# An antibody Fv against RNA polymerase subunit sigma-70

Target, RNA polymerase subunit sigma-70 from a Solirubrobacterales bacterium: MRSTRRVRIVGHGGNLRIRASGDWESEPLEGLREACRIATALDKLTRESVGRARDAGHSWTQIGQALGVTKQAAWQRYSDED

Starting Fv, with heavy (HC) and light (LC) chains each numbered sequentially: VH: EVQLVESGGGLVQPKGSLKLSCAASGFTFSNHKANWVRQAPGKGLEWVARIGTKSRNYVTYYADSVKDRFTISRDDSQSMLYLQMNNLKTEDTAMYYCVRDKFYYWGQGTSVTVSS VL: DIQMTQSPASLSASVGETVTITCRASGNIDSDLAWFQQKQGKSPQLLVYNADNLLDGVPSRFSGSGSGTQYSLKINSLQPEDFGSYYCQHMLRFPRTFGGGTKLEIK

The predicted pose of the binder on its target:
């Protein structure tokens, strides 16, 4: 039996919903495609959140701390959002 | 090659209006945030305004000195940045530069003189 | 708003000398600071970002340093092409204010 849920991640507006579909155990390529969709959606949410944090005047040190990475790593990955 | 070319400067009387343009080429303009920076004759640089990308809902920021008088806008289909300047004052006299995000790429500037 | 205080406002130096220009921020800017060079009649050019990272193509005689609220641009072995105006700018929050500038003149 296959789930009909689609990945939907809403980090803007107060809701975070993660819905996944597919039979990941017996359909491993379907599982991989769904895992990629989830990762892409979460990356998009993270990039938006970094951009908003920078607009609000938060430093790259603070963003690195929130992400669990160094200041340099945060800047290298997300400075395009600034 | 990345180019930013400003136009639309000139002589205008106080309380008048002027619209500056900046034509962008050599890169995908719609992916980049853009700024206006000005420099009064013989003076330093002053950041004026910034506009974000479509993914940031074109959010705008302004220096207090120009807030409610100037409007930054963009047309991504034509790769154009604009600055609508209303209720101009003599202290708005400056060279106006179009500047891409990260401030690495600057245009040559367009001159605005506000004088009676 | 974060204000940038740049000093000196003007500086005369001879070719071959080493000069230092400073910027002080009114609050911690976490090294989110750039340095620009502007030659007479030209647009500014970025030299340094993140306080101490030289842009590719900038001569190694330029160096940036500092943290927190205090930052410096040092030019070793000054060359004739180095005279002009220099500006710092913080990029932490809006407004992204510039320092008042330093005019570097050849003695």
């Amino acid at each position: 039996m296959r789930s009909t849920r689609r990945v939907r991640i809403v980090g803007h507006g107060g809701n975070l919903r993660i819905r996944a579909s597919g039979d990941w155990e017996s359909e491993p390529l379907e599982g991989l495609r769904e895992a990629c969709r989830i990762a892409t959606a979460l990356d998009k949410l993270t990039r938006e959140s970094v951009g908003r944090a920078r607009d609000a005047g938060h430093s790259w040190t603070q963003i690195g701390q929130a992400l669990g990475v160094t200041k340099q790593a945060a800047w290298q990955r997300y400075s395009d959002e600034d | 090659e990345v180019q930013l070319v400003e136009s639309g400067g000139g002589l205008v009387q106080p309380k008048g209006s002027l619209k500056l343009s900046c034509a962008a080429s050599g890169f995908t303009f719609s992916n980049h945030k853009a700024n206006w920076v000005r420099q009064a004759p013989g003076k330093g640089l002053e950041w004026v305004a910034r506009i974000g990308t479509k993914s940031r809902n074109y959010v705008t920021y302004y220096a207090d000195s120009v807030k409610d008088r100037f409007t930054i806008s963009r047309d991504d289909s034509q790769s154009m940045l604009y600055l609508q300047m209303n209720n101009l004052k003599t202290e708005d006299t400056a060279m106006y530069y179009c500047v891409r995000d990260k401030f690495y790429y600057w245009g040559q500037g367009t001159s605005v003189t506000v004088s009676s | 708003d974060i204000q940038m205080t740049q000093s000196p406002a003007s500086l005369s130096a001879s070719v071959g000398e080493t000069v230092t220009i400073t910027c002080r921020a009114s609050g911690n800017i976490d090294s989110d600071l750039a340095w620009f060079q502007q030659k007479q009649g030209k647009s500014p050019q970025l030299l340094v970002y993140n306080a101490d990272n030289l842009l590719d193509g900038v001569p190694s005689r330029f160096s940036g340093s500092g943290s927190g609220t205090q930052y410096s641009l040092k030019i070793n072995s000054l060359q004739p092409e180095d005279f002009g105006s220099y500006y710092c700018q913080h990029m932490l929050r809006f407004p992204r204010t510039f320092g008042g500038g330093t005019k570097l003149e050849i003695k």

All structures and changes in binding described here were predicted, not measured.

## The light-chain loops and HC R56

In the first candidate, LC L92Y, the predicted interaction with the target was weakened. L92, in CDR-L3, had rested against target S59. Tyrosine may have been too bulky there, but the variant could not be docked reliably, so its contacts were unknown.

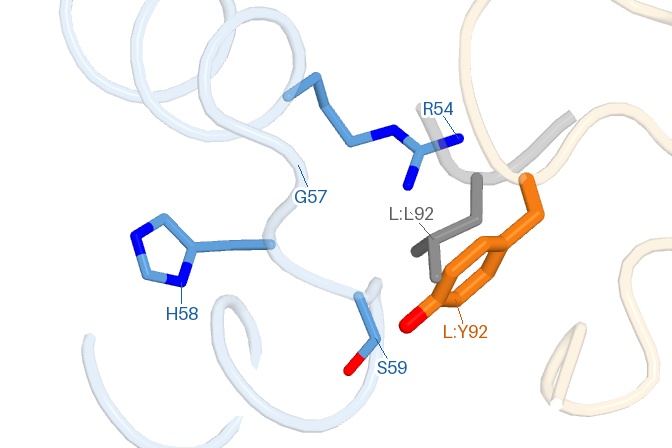
LC L92Y near target G57 and S59, with the old side chain gray, the new one orange and target residues blue. In every panel, a dashed line is a polar contact in that particular model; some don't hold up in repeat predictions, and the text doesn't count them.

With LC D30L + L92I, the complex was expected to be less stable. D30, in CDR-L1, had hydrogen-bonded to target T61 and formed a salt bridge with target K71. Leucine's side chain can do neither, a plausible cost, though no dependable structure emerged.

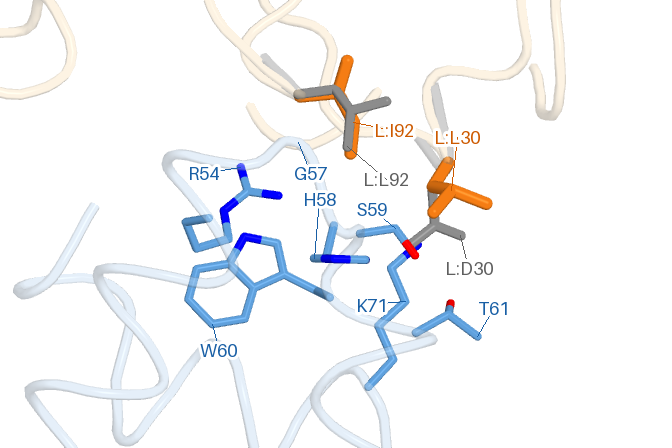
LC D30L + L92I, overlaid on the baseline pose, near target S59, T61 and K71.

HC R56N + LC L92I gave a predicted looser binder than the baseline. R56, in CDR-H2, had reached the backbone of target G51 and paired with target D55. Asparagine is shorter and uncharged, but the binding mode was uncertain and either change could have been responsible.

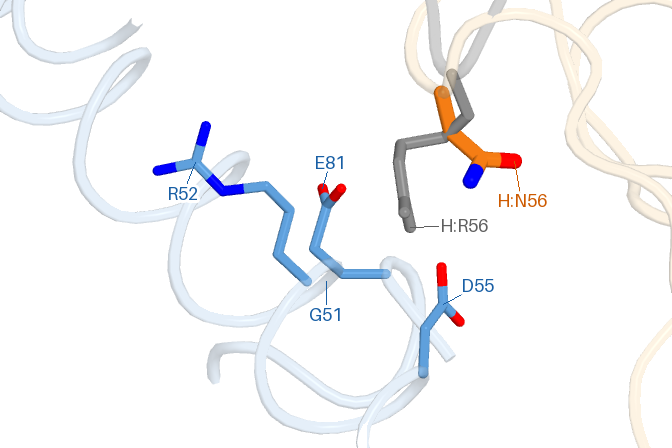
HC R56N, overlaid on the baseline pose, near target G51 and D55.

The computed effect of LC L92I alone was a reduction in binding. Isoleucine keeps leucine's size but branches nearer the backbone; with no trustworthy model, the contacts offered no explanation. This change might therefore have accounted for the previous two results.

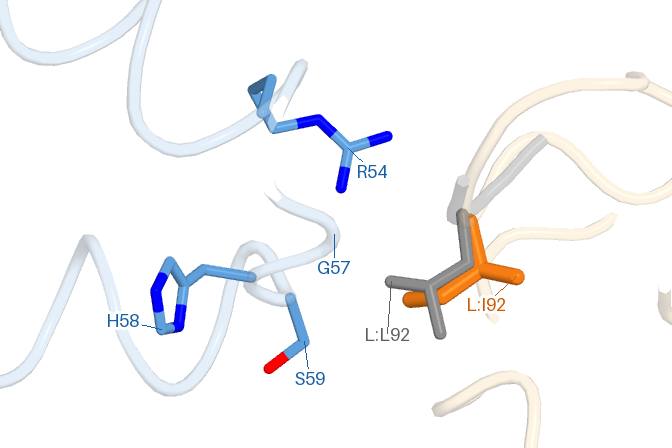
LC L92I near target G57 and S59.

After LC D30N + L92F, predicted affinity was lower. Asparagine could still hydrogen-bond but lacked the charge to pair with target K71, while phenylalanine brought a ring toward target S59. Neither could be placed with confidence.

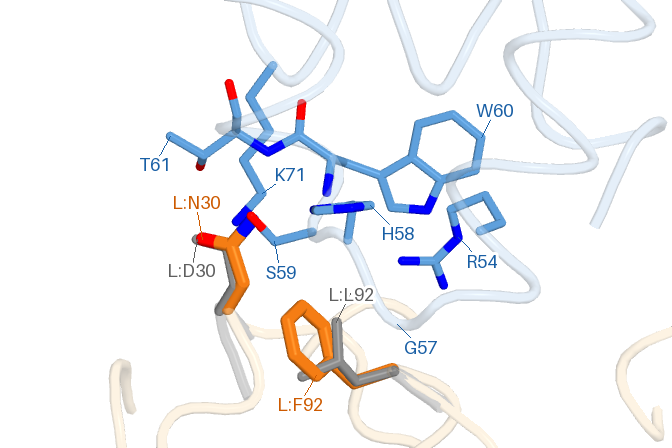
LC D30N + L92F, overlaid on the baseline pose, near target S59, T61 and K71.

## Around the target's acidic tail and K71

In the HC K102H + LC S31I variant, the modelled interaction was weakened. HC K102, in CDR-H3, had bonded to the backbone of target S79 and paired with target D80, whereas LC S31 only grazed target K71. Mostly neutral histidine might have lost the charge pair, though the geometry was unresolved.

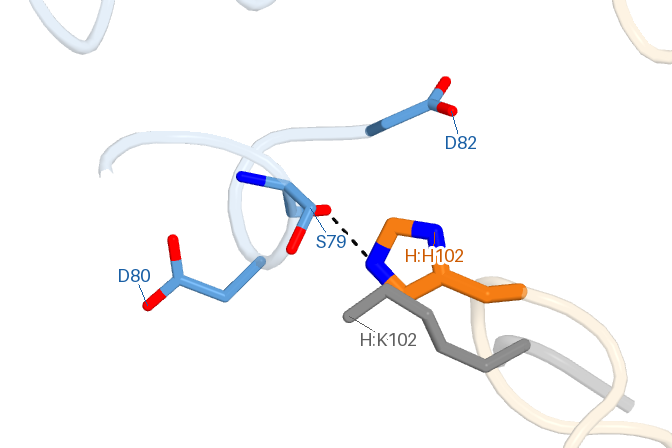
HC K102H near target S79 and D80.

With LC R93Y + R96N, the complex was expected to be less stable. In CDR-L3, R93 had only brushed target G57, while R96 paired with target D82 and sat near the like-charged target R54. Losing that attraction may have outweighed relieving the repulsion, but no reliable structure was available to check.

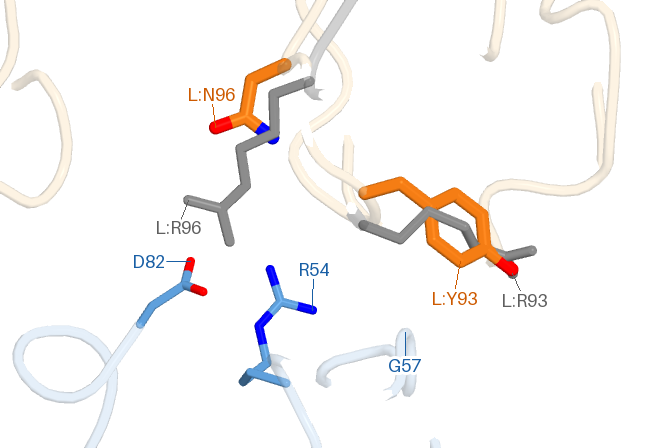
LC R93Y + R96N near target R54, G57 and D82.

LC D30Y + L92V was predicted to bind more loosely than the baseline. Tyrosine removed the charge facing target K71, and valine shortened the side chain beside target S59. The new contacts could not be determined.

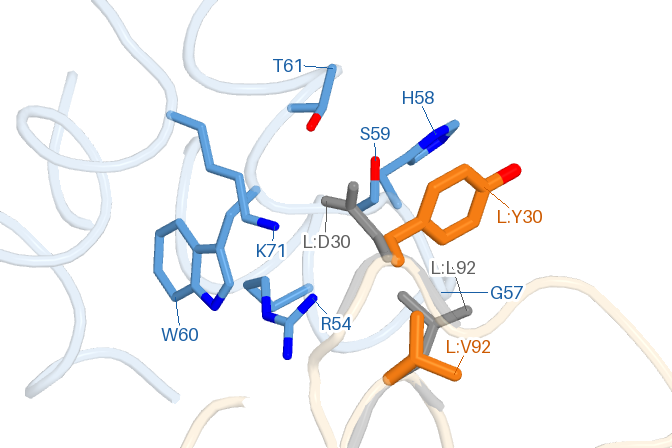
LC D30Y + L92V, overlaid on the baseline pose, near target S59, T61 and K71.

For HC R56H + LC L92R, the computed effect was a reduction in binding. Histidine lacked arginine's reach toward target G51 and D55, and LC R92 added positive charge in the vicinity of target R54. Without a credible pose, both explanations remained guesses.

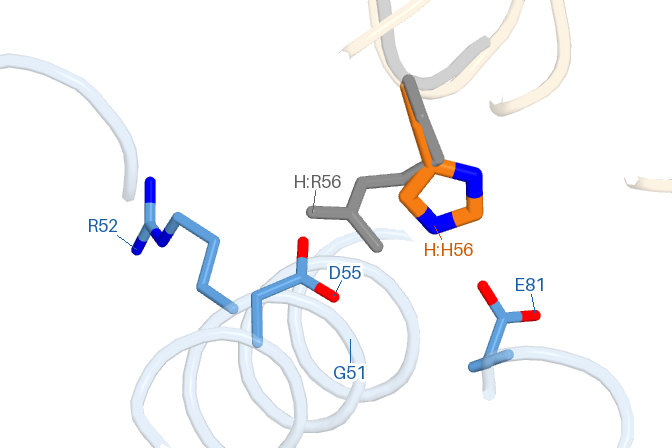
HC R56H, overlaid on the baseline pose, near target G51 and D55.

After LC D30E, predicted affinity was lower. Glutamate keeps the charge and adds a methylene, so the fit against target T61 and K71 probably depended on length too. The variant's own contacts were uncertain.

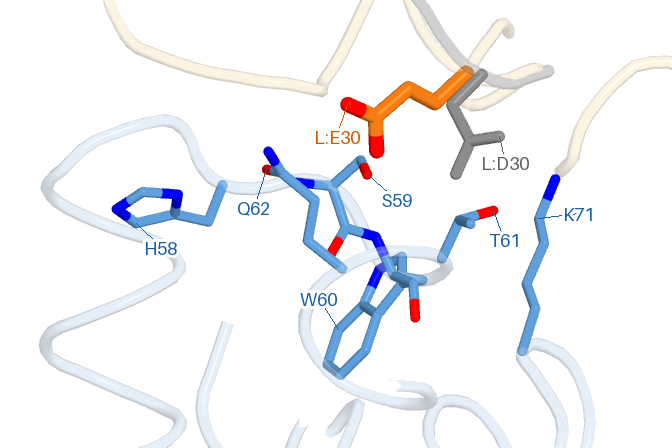
LC D30E, overlaid on the baseline pose, near target T61 and K71.

In the HC K33Y + LC S31R variant, the predicted interaction was weakened. HC K33, in CDR-H1, had bonded to the backbone of target D80 and lain against target D82. Tyrosine might have crowded this tail, or LC R31 might have repelled target K71; the model was too doubtful to say.

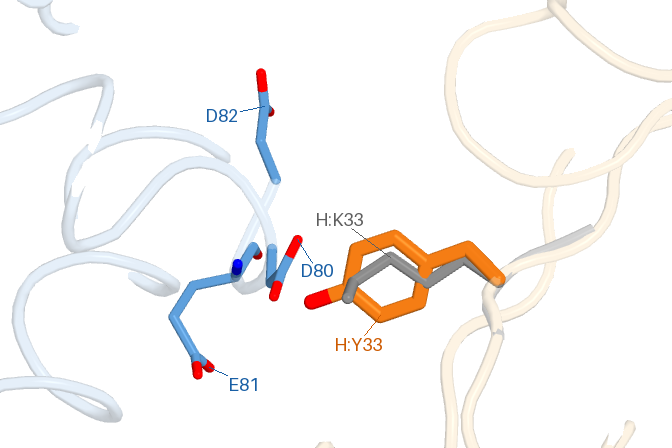
HC K33Y near target D80, E81 and D82.

## CDR-H3 and target W75 to D82

With HC D101S + LC L92I, the complex was expected to be more stable, and this candidate became the baseline. HC D101 had made no lasting contact, whereas serine hydrogen-bonded to the backbone of target D80. LC I92 touched target G57 as well as S59. HC R100 gained a salt bridge with target D80, while hydrogen bonds from LC D30 to target T61 and from HC Y61 to target D55 disappeared.

Since LC L92I alone had fared worse, the comparison pointed to HC D101S. Removing a negative charge probably let the acidic tail, target D80 to D82, settle against CDR-H3.

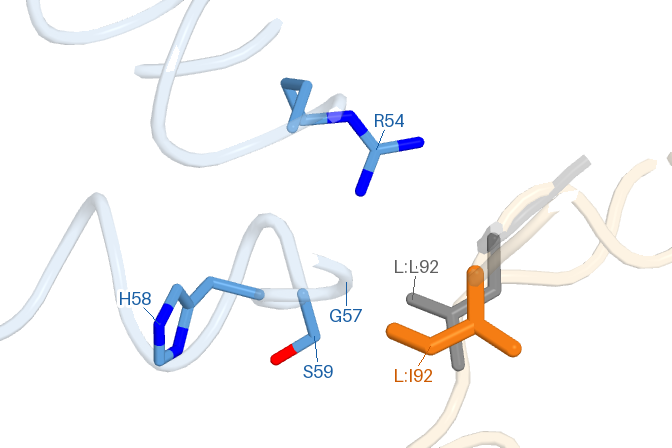
LC L92I near target G57 and S59.

HC K102N gave a predicted tighter binder and was carried forward. Asparagine stayed against target W75 and S79, trading the salt bridge with target D80 for a hydrogen bond to S79. Nearby, HC H32 bonded to the backbone of target D80, and target D82 exchanged LC R96 for HC K33 as its charge partner. A compact polar side chain apparently suited this spot better than a long charged one.

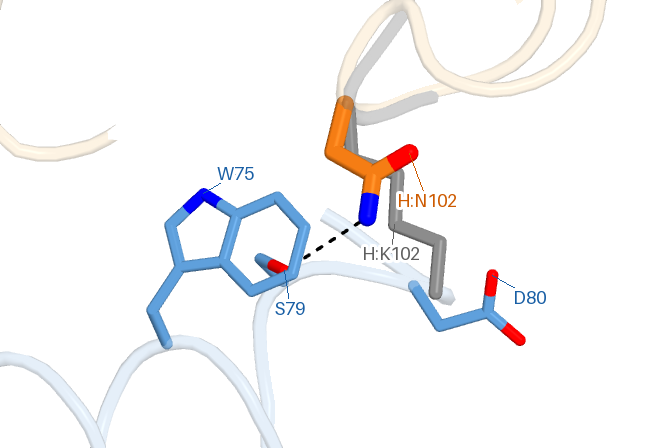
HC K102N near target W75, S79 and D80.

The computed effect of HC N102S + LC L55I was about neutral, so the baseline stood. HC S102 still touched target W75 and S79 but lost the hydrogen bond, and LC position 55, in CDR-L2, kept its contact with W75. That bond thus seemed dispensable, although new bonds from HC K33 and R50 to the tail's backbone may have compensated.

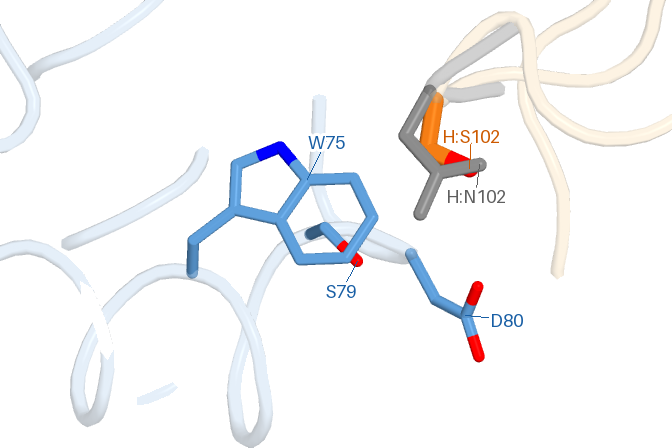
HC N102S near target W75 and S79.

## The contacts flanking CDR-H3

After HC R50L + LC N50P, predicted affinity was lower. In CDR-H2, leucine gave up arginine's salt bridge with target D55 and found no regular partner. In CDR-L2, proline still touched target K71 and W75 but lost asparagine's hydrogen bonds to K71 and its contact with target W60. Proline has neither a backbone NH nor a polar side chain, so either change could explain the result.

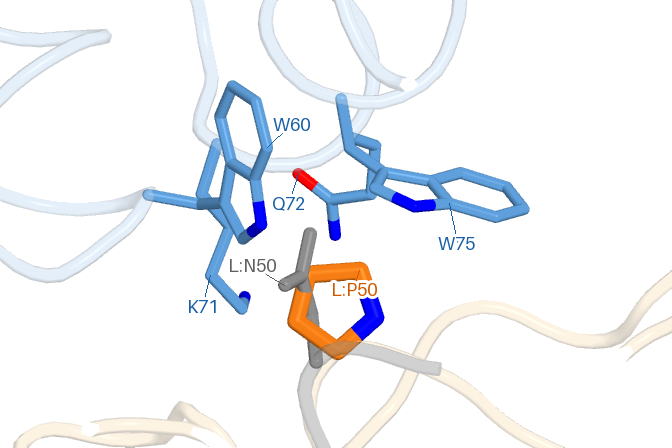
LC N50P near target W60, K71 and W75.

In the LC D32Y + Y49M variant, the modelled interaction was greatly weakened. D32, in CDR-L1, had paired with target R54. The framework residue Y49 had hydrogen-bonded to target Q72 and Q76 and leaned on target W75. Losing both the charge and that hydroxyl-bearing ring probably removed key anchors, though no convincing pose was found and their shares could not be separated.

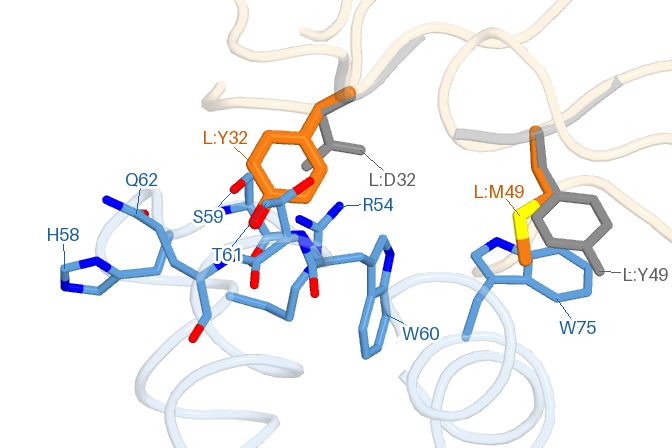
LC D32Y + Y49M, overlaid on the baseline pose, near target R54, S59 and W75.

With HC R56H + S101T, the complex was expected to be about as stable as before, and the baseline was kept. Histidine lost the salt bridge with target D55 but also removed a like charge beside target R52, perhaps an even trade. Threonine lay against target D80 and D82 without serine's hydrogen bond, suggesting that being small and uncharged mattered more at HC 101 than that bond.

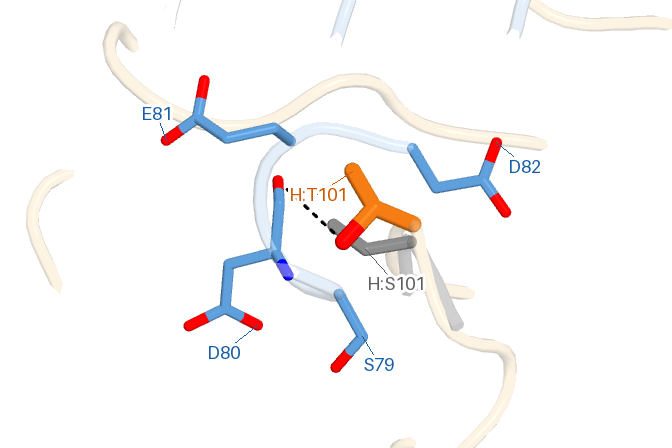
HC S101T near target D80 and D82.

HC K33S + LC M91A was predicted to bind more tightly and became the baseline. HC K33 had paired with target D55 and D82; serine instead touched target E81 and made a main-chain hydrogen bond with target D80. HC R50 left target D55 for the backbone of E81 and D82, and HC T53 bonded to E81. LC A91, in CDR-L3, retained methionine's backbone bond to target R54. The smaller side chains may have made room for the tail, but neither change was tested alone.

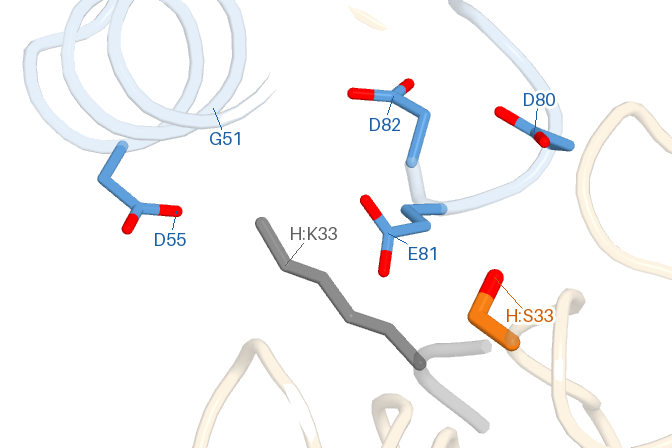
HC K33S near target D55, D80, E81 and D82.

## The whole interface

The best design carried HC K33S + D101S + K102N and LC M91A + L92I. It was predicted to bind far better than the start, with moderate confidence in the modelled interface.

Final sequence: VH: EVQLVESGGGLVQPKGSLKLSCAASGFTFSNHSANWVRQAPGKGLEWVARIGTKSRNYVTYYADSVKDRFTISRDDSQSMLYLQMNNLKTEDTAMYYCVRSNFYYWGQGTSVTVSS VL: DIQMTQSPASLSASVGETVTITCRASGNIDSDLAWFQQKQGKSPQLLVYNADNLLDGVPSRFSGSGSGTQYSLKINSLQPEDFGSYYCQHAIRFPRTFGGGTKLEIK

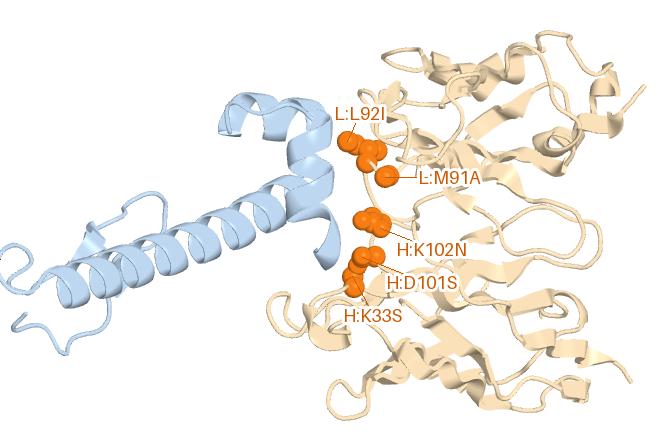
The final complex, with the target pale blue, the binder pale orange and the changed side chains as orange spheres.

The predictions favored holding the target's acidic tail largely through hydrogen bonds, many to its backbone. That meant small, uncharged polar residues at HC 33, 101 and 102, supported by HC R50, T53 and S55 and by LC R96's salt bridge with target D82. Aspartate at HC 101 and lysine at HC 102 were disfavored, while HC 56 appeared more forgiving.

Along the rest of the target, they favored keeping LC D32 opposite target R54, LC Y49 against target Q72, W75 and Q76, and LC N50 bonded to target K71, although these were only varied in pairs. LC 91 bonded through its backbone, so alanine sufficed. Beside target S59, the models supported aspartate at LC 30, where even glutamate fared worse, and leucine or isoleucine at LC 92. They argued against aromatic rings at LC 92 and against replacing the light chain's polar anchors with hydrophobic side chains.